# Changing an antibody Fv against a DUF1844 protein

Our target was a DUF1844 domain-containing protein from Bacteria candidate phyla.

Target sequence: MGEPEQERTDESSAGPFSALVLMLGTTALVHLGAAPDPGSGETKVNLGQAKQVIDLLEVLQVKTAGNLTAAESRMLDDLLFDLRMRYLEAGKRA

Starting Fv, with the heavy and light chains each numbered sequentially: VH: EVQLVQSGAEVKKPGESLKISCKGSGYSFTYAYIGWVRQMPGKGLEWMGDINFDNLNAYYSEKFKVQVTISADKSISTAYLQWSSLKASDTAMYYCARNGGGSASLLAYWGQGTLVTVSS VL: DIVMTQTPLSLSVTPGQPASISCRSSQSLDLLFFGTYLHWYLQKPGQSPQLLIYEASNRFEGVPDRFSGSGSGTDFTLKISRVEAEDVGVYYCMQGLKAPYTFGQGTKVEIK

A model of the two together, with the target as the first chain:
Amino acid sequence: MGEPEQERTDESSAGPFSALVLMLGTTALVHLGAAPDPGSGETKVNLGQAKQVIDLLEVLQVKTAGNLTAAESRMLDDLLFDLRMRYLEAGKRA
Amino acid sequence: EVQLVQSGAEVKKPGESLKISCKGSGYSFTYAYIGWVRQMPGKGLEWMGDINFDNLNAYYSEKFKVQVTISADKSISTAYLQWSSLKASDTAMYYCARNGGGSASLLAYWGQGTLVTVSS
Amino acid sequence: DIVMTQTPLSLSVTPGQPASISCRSSQSLDLLFFGTYLHWYLQKPGQSPQLLIYEASNRFEGVPDRFSGSGSGTDFTLKISRVEAEDVGVYYCMQGLKAPYTFGQGTKVEIK
């Protein structure tokens, strides 16, 4: 049957897990007012929805523990760290 | 204000173990990364690795992965860099640095450095 | 690993004159909406490194406004509009996008 293909390109080919993590991270940024909503084009803060996406990433971290490459684990840790700090900062402006 | 105070200079012989420390104070942040940076005599800066104080996960540059251990004690806000068997090539200045803002890799606050000299 | 290349490696400047340091990365340091993961540090003689510019263009607190950073993608520049005696030291660019984080080779700035 088909054999696996070694991914060997730049950061754009970081693999499906990294793509999932970045997709969720960007969604959190939309709710933090740091990126435009892809549907409406508007930029607005919704702290409740930002928190929900951050919680999803935290669940993902727990559920994948022990099953990530070092690069994947680091990327998820960095992303959560960044998003949590942005969330706290956005809350101070409210 | 954030301050990082490192343990004092060390003179060691090849084969000896060593653990140097980096104690933080002035923390206003709940979350922190402490990174370690090596500077060999007359050379540039090399990131060795870091540790996330929330979950105590340590991350290493592949170059240093089997040579050192990075750890922390949250109760005293202290990170550690540790060798089980020093080599003469480990002679260098070692800095700790704490992140700034939301970026774990932004080395915003630096300790004073710990000079490690390894010679027969 | 992302390779960081600085030019020049050494720079001798008359006081009051401008200086410019280039940094090139082997991969883009931009991450859409998250920012640009390029930072500049100065290590003065006998001192620890200190942060000057973060995310390509933002001056860290306490850094004089004669320092400015610019660039995106793979090409970055640090400029000093008027070099002063206290600006002597080694300047490093650093990428913070992908571990292992890497520094450029350093640019030594001296007064002539």

Every structure and effect described here came from computation, and none was measured by experiment.

Round 1. We began with heavy Y59K, in CDR-H2. The tyrosine lay against target S73, R74 and D77 and hydrogen-bonded to D77. From what the model said, the change likely diminished binding greatly, so the starting Fv remained the working design. The variant could not be placed reliably on the target. Presumably a flexible lysine was a poor substitute for a broad ring with a hydroxyl.

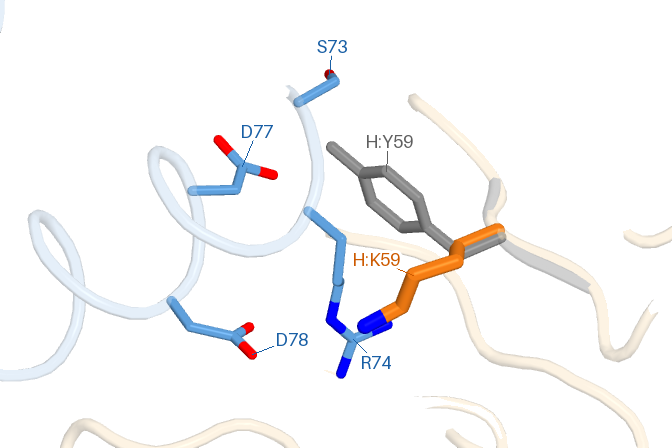
Heavy Y59K is laid onto the earlier design's pose, with the old side chain gray, the new one orange, and target S73, R74, D77 and D78 blue. The close-ups each come from a single predicted structure, whose polar contacts are dashed; a bond that most other predictions lack is treated as absent in the text.

Round 2. Heavy Y59N gave that same tyrosine's place, along target S73, R74 and D77, to a small amide. Engineered into the working design, it loosened predicted binding and was dropped. The asparagine touched only R74, and heavy Y33 lost its contact with that arginine. It was probably too short to span this stretch of helix.

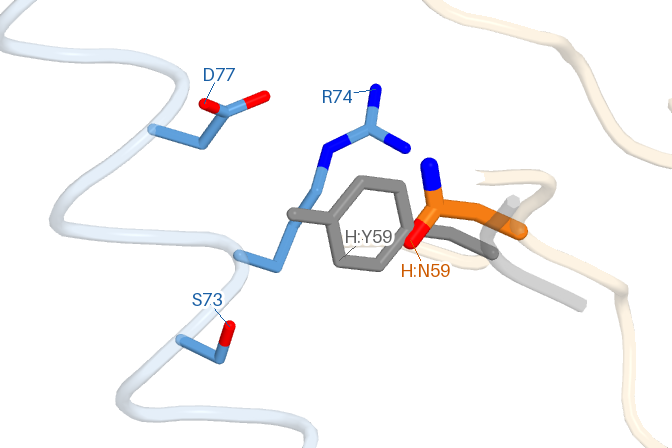
Heavy Y59N is shown with target S73, R74 and D77.

Round 3. Next came heavy D50Q + light K98H. The aspartate, in CDR-H2, formed a salt bridge with target R74, while the lysine, in CDR-L3, grazed target E11. The modelled hold on the target became far looser, and neither change was kept. No dependable structure emerged. Losing the salt bridge was a plausible cause, though this round could not separate the two changes.

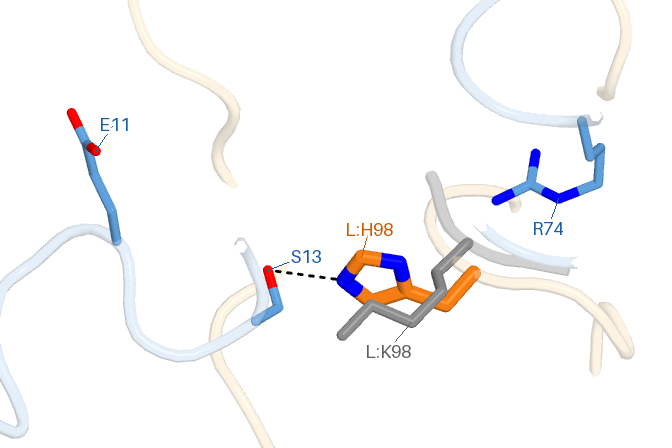
Light K98H is shown with target E11, S13 and R74.

Round 4. Light A99I enlarged a CDR-L3 alanine that hardly reached target R74. Following this change, the Fv was predicted to bind more strongly, and it became the working design. The isoleucine rested against R74, and heavy Y59 gained a hydrogen bond to target S73. Remember that arginine has a hydrocarbon stem below its charged tip, so a larger nonpolar neighbour probably covered it better.

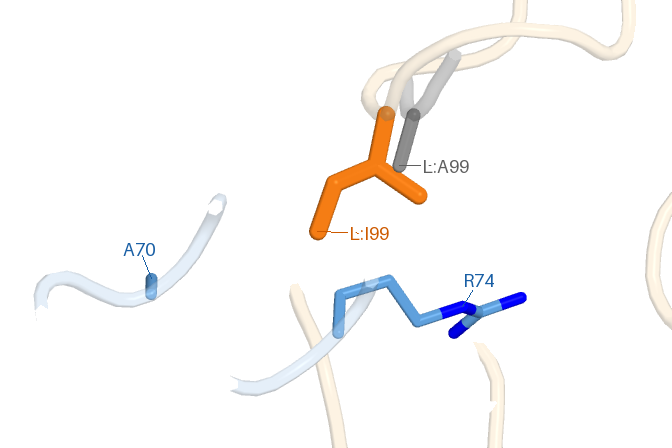
Light A99I is shown with target A70 and R74.

Round 5. Heavy S103R replaced a CDR-H3 serine that had no lasting contact with the target. The change was about neutral for predicted binding and was left out. The arginine formed a salt bridge with target D82 but also sat near positively charged target R86, so attraction and repulsion may have cancelled. Meanwhile, light F34 gained contact with target D82 and L83, and heavy Y33 lost a hydrogen bond to target D78.

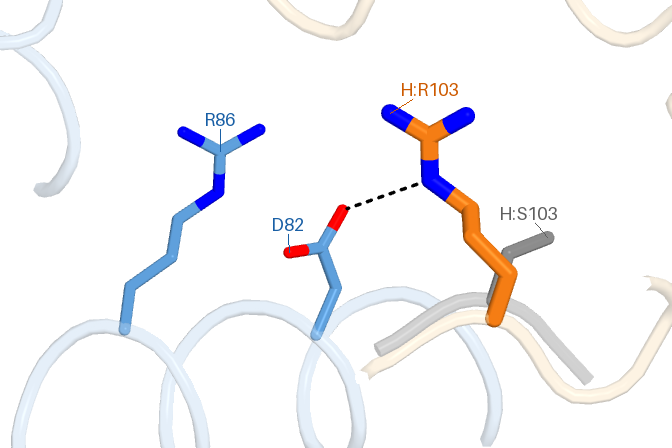
Heavy S103R is shown with target D82 and R86.

Round 6. Heavy N55S shortened a CDR-H2 residue that hydrogen-bonded to target D77. According to the model, this likely diminished binding, so the asparagine stayed. The serine only brushed D77. It can donate a hydrogen bond too, but apparently lacked the reach to do so here.

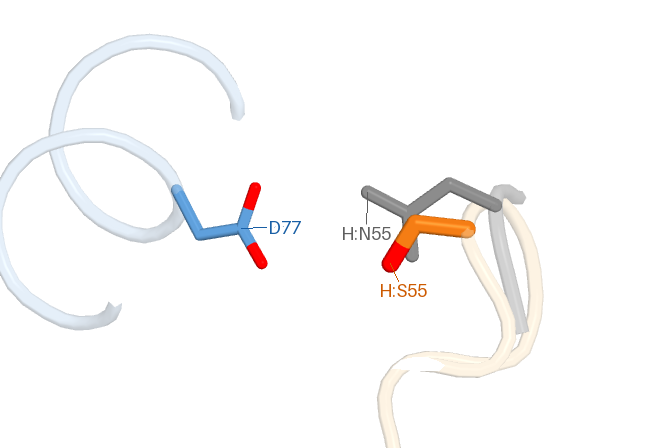
Heavy N55S is shown with target D77.

Round 7. Heavy D50Q now came alone, removing the charge that paired with target R74. Built into the working design, it greatly loosened computed binding and was rejected. The glutamine merely skimmed target D78, and heavy Y33 came away from R74. New contacts elsewhere, including a hydrogen bond from the light L97 backbone to R74, did not compensate. This suggested that the salt bridge was an anchor, and that its loss was enough to explain round 3.

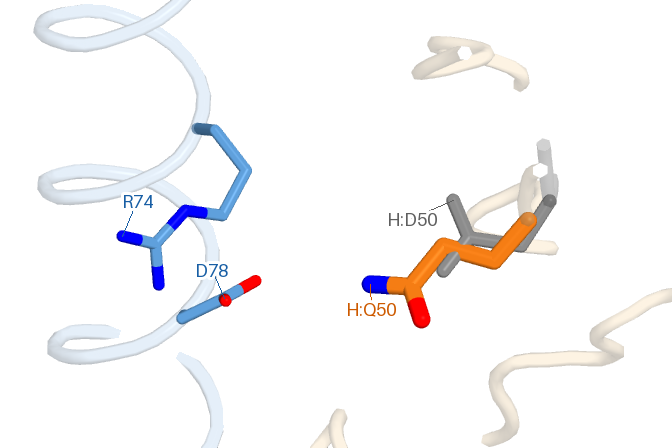
Heavy D50Q is shown with target R74 and D78.

Round 8. Heavy A32V added bulk to a CDR-H1 alanine in marginal contact with target F81. The predicted hold was neither appreciably tighter nor looser, and the alanine was retained. Light F34 picked up target D82 and L83, but the valine itself still only grazed F81, so its extra carbons seemed to add little to the interface.

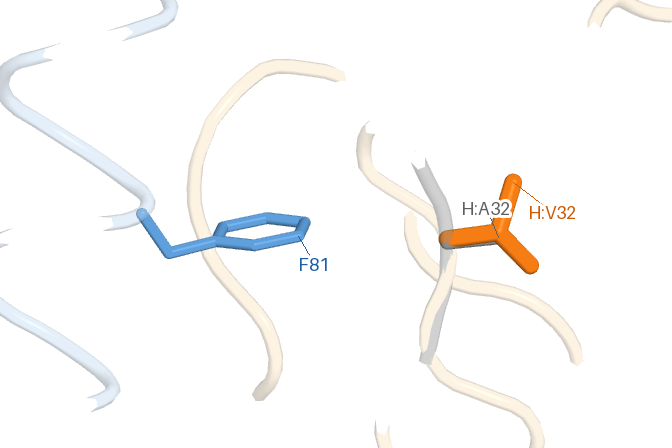
Heavy A32V is shown with target F81.

Round 9. Heavy Y59I + light Y101Q replaced two tyrosines. The heavy one covered target S73, R74 and D77, hydrogen-bonding to S73 and D77. The light one, in CDR-L3, leaned on R74 and hydrogen-bonded to it. Following these changes, the Fv was expected to bind far more weakly, and both were discarded. The isoleucine kept only R74, which the glutamine scarcely met, and heavy Y33 lost its contacts with target R74, D78 and F81. The network around R74 appeared to unravel, though neither change could be blamed alone.

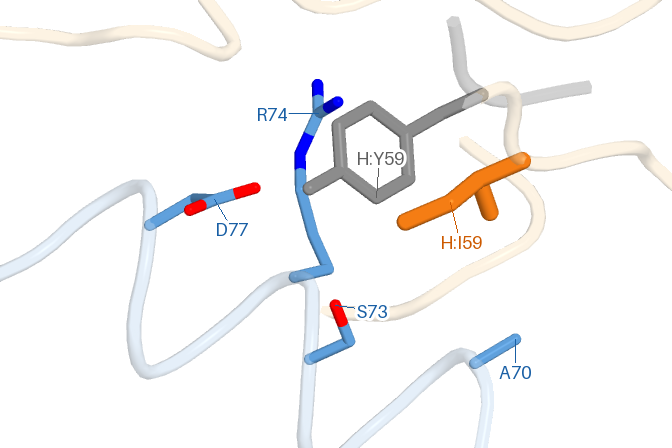
Heavy Y59I is shown with target A70, S73, R74 and D77.

Round 10. Heavy Y59R + light F34I altered two different patches. The tyrosine held target S73, R74 and D77, while the phenylalanine, in CDR-L1, nestled against target G25, L29 and L79. The pair badly hurt predicted binding and was set aside. With no trustworthy placement, there were no new contacts to interpret, but giving up an aromatic ring at each patch may have cost too much packing.

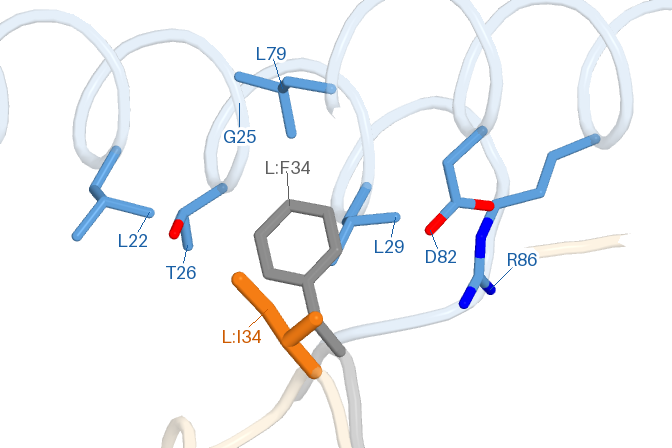
Light F34I is laid onto the earlier design's pose, near target L22, G25, L29 and L79.

Round 11. In light F34S + light K98L, the phenylalanine had again been against target G25, L29 and L79, and the lysine had no regular partner. The model indicated that binding likely fell sharply, so the working design stood. The leucine found target S12, but the serine only brushed target L29 and R86, and light L31 lost target L22. The likelier cause was a small polar residue leaving a hydrophobic patch uncovered, although that change was not tested alone.

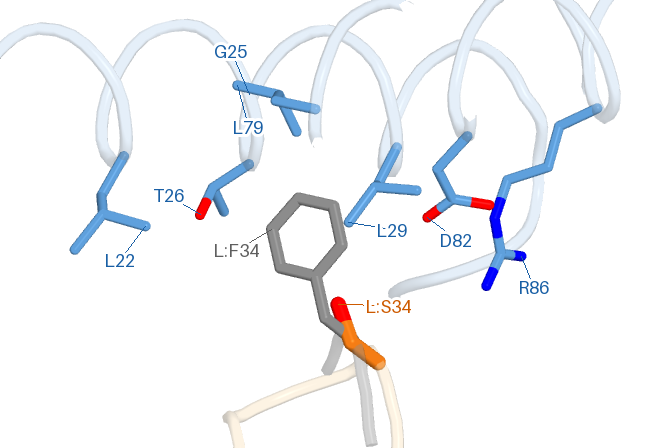
Light F34S is shown with target L22, G25, L29, L79 and R86.

Round 12. Heavy Y31R + light F33P changed the first CDR of each chain. The tyrosine touched target F81, and the phenylalanine lay on target T26, A35 and P36. Introduced into the working design, the pair tightened modelled binding, and both were carried forward. The proline sat against target T26, L29 and A35, while the arginine lay against target R84 despite their like charges. Proline may have fitted the patch more snugly or stiffened its loop, but the contacts did not settle which change helped.

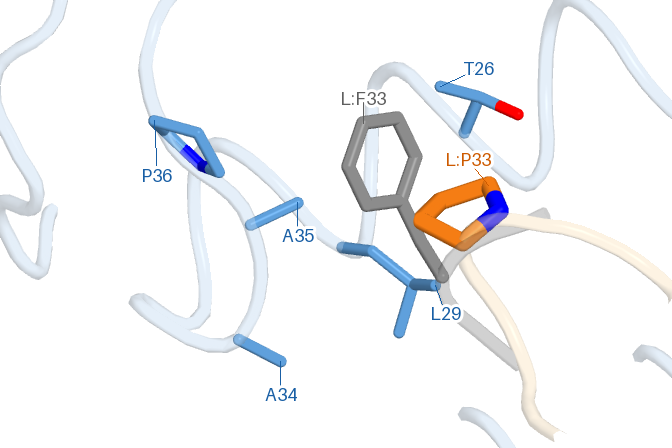
Light F33P is shown with target T26, L29, A35 and P36.

Round 13. Heavy S103R returned in this new background, where the serine still made no consistent contact. The computed hold on the target stayed about the same, and the change was not adopted. Once more the arginine paired with target D82 while approaching target R86, which probably offset the benefit.

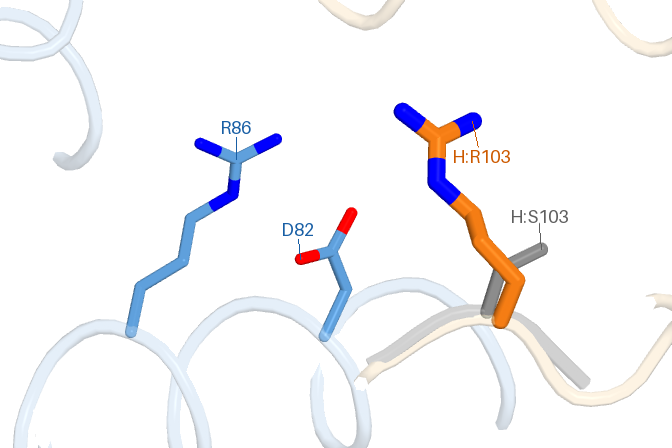
Heavy S103R is shown beside target D82 and R86.

Round 14. Then came heavy Y59N + heavy A104V. The tyrosine lay on target S73 and R74 and hydrogen-bonded to S73 and D77, while the CDR-H3 alanine just reached target R74 and D78. After these changes, the Fv was predicted to bind much more weakly, and neither was kept. The valine settled against target D78 and F81, but the asparagine hardly touched R74. Hydrogen bonds from heavy Y33 to D78 and heavy N57 to D77 also disappeared. Given round 2, losing the tyrosine probably explained at least part of the decline.

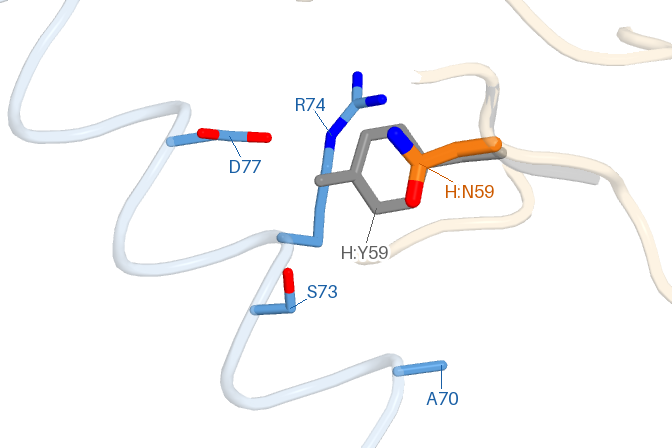
Heavy Y59N is shown with target A70, S73, R74 and D77.

Round 15. Light Y101L exchanged a tyrosine that hydrogen-bonded to target R74 for a smaller, nonpolar residue. The change helped predicted binding and joined the working design. The leucine itself only grazed R74, so consider its neighbours: heavy S105 now hydrogen-bonded to R74, heavy A104 met target D78, and light I99 reached target A70. Removing the ring may have let both CDR3 loops settle closer. Glutamine at this position in round 9 offered no clean comparison, because heavy Y59 had changed with it.

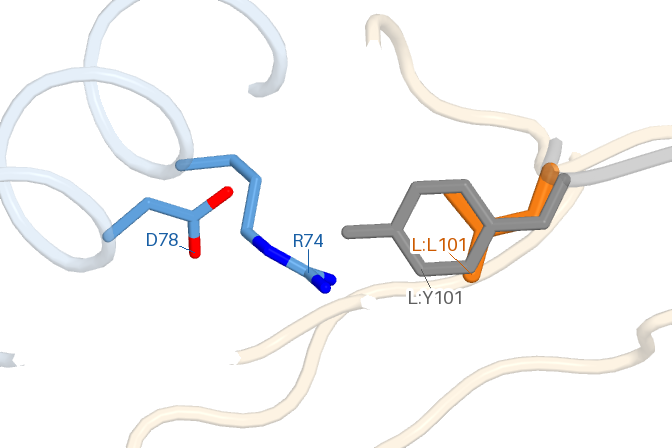
Light Y101L is shown with target R74 and D78.

Round 16. Heavy A32V + heavy Y59K combined two earlier changes. The alanine skimmed target F81, and the tyrosine covered target S73, R74 and D77, hydrogen-bonding to D77 and to both the side chain and backbone of S73. By the model's account, binding likely diminished greatly, and the pair was dropped. The valine had no stable contact. The lysine touched target A70 and bonded to S73, but heavy N55 and N57 lost their hydrogen bonds to D77, as did heavy Y33 to target D78. Rounds 1 and 8 pointed to the lysine as the probable cause.

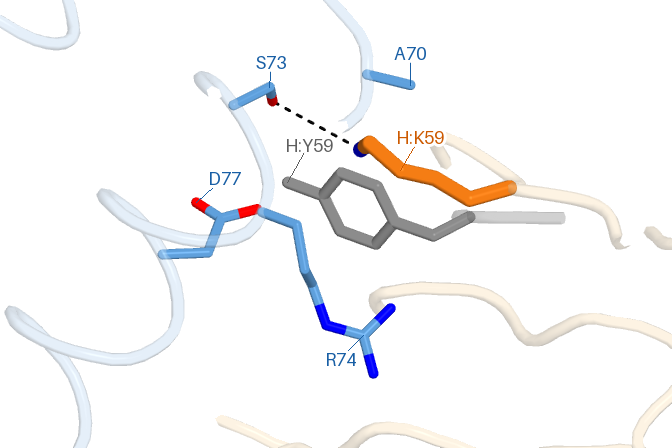
Heavy Y59K is shown with target A70, S73, R74 and D77.

Round 17. Heavy D50Y put an aromatic ring in place of the aspartate that bridged to target R74. Engineered into the working design, it loosened predicted binding and was not retained. The tyrosine lay against R74 and hydrogen-bonded to it and to target D78, and the light chain gained backbone hydrogen bonds. However, heavy Y33 and S105 lost their contacts with R74, and light I99 lost target A70. The new bonds seemed to replace the charge pair only in part.

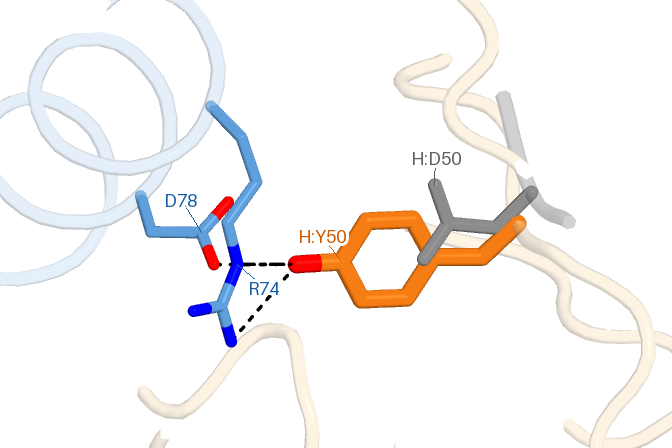
Heavy D50Y is shown with target R74 and D78.

Round 18. Heavy R31Y + light I99A restored two starting residues. By now the arginine only brushed target F81 and L88, whereas the isoleucine pressed against target A70, A71 and R74. The modelled hold became looser, so the working design was unchanged. The tyrosine regained F81, but the alanine scarcely reached R74. Heavy Y33 also lost R74, and heavy Y59 lost its bond to the target S73 backbone. In light of round 4, removing the isoleucine was the likelier cause.

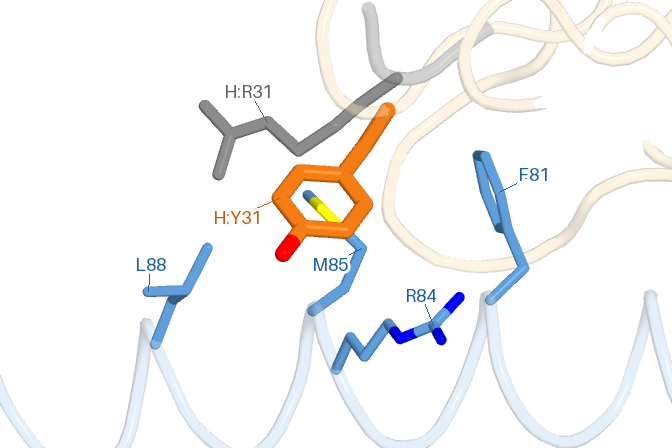
Heavy R31Y is shown with target F81, R84, M85 and L88.

The best design overall was therefore the one from round 15, carrying heavy Y31R + light F33P + light A99I + light Y101L. It was predicted to bind far better than the starting Fv, and its interface was modelled with confidence.

Final sequence: VH: EVQLVQSGAEVKKPGESLKISCKGSGYSFTRAYIGWVRQMPGKGLEWMGDINFDNLNAYYSEKFKVQVTISADKSISTAYLQWSSLKASDTAMYYCARNGGGSASLLAYWGQGTLVTVSS VL: DIVMTQTPLSLSVTPGQPASISCRSSQSLDLLPFGTYLHWYLQKPGQSPQLLIYEASNRFEGVPDRFSGSGSGTDFTLKISRVEAEDVGVYYCMQGLKIPLTFGQGTKVEIK

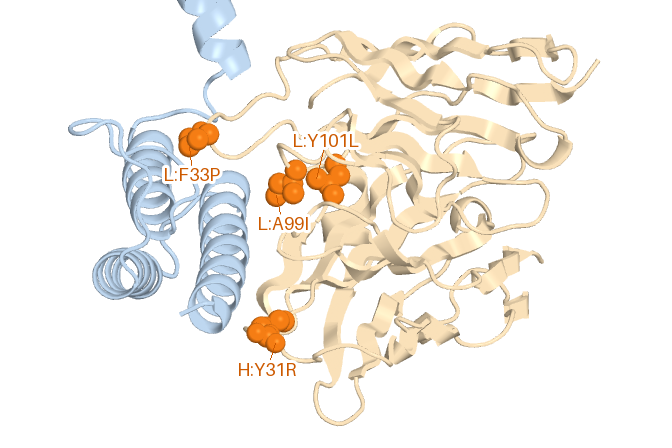
The whole final complex is shown with the target pale blue, the binder pale orange, and the side chains that differ from the start as orange spheres.

So what did this target want from a binder? The predictions favored a close fit to the helix bearing target S73, R74, D77, D78 and F81. That meant an aspartate at heavy 50 to pair with R74, a tyrosine at heavy 59 to supply both packing and hydrogen bonds, and an asparagine at heavy 55 to reach D77. Heavy Y33, never varied, lay across R74 and F81 and bonded to D78.

On the light chain, the predictions favored aliphatic side chains near target R74, with isoleucine over alanine at 99 and leucine over tyrosine at 101. At the nonpolar patch around target L29, they favored phenylalanine at light 34 and proline at light 33, though that evidence came only from paired changes, and the proline's gain was shared with arginine at heavy 31.

The predictions argued against removing the charge at heavy 50, shortening heavy 55, or trading heavy Y59 for a small or positively charged residue. They offered no clear reward for valine at heavy 32, or for an arginine at heavy 103 that reached target D82 only by also approaching R86.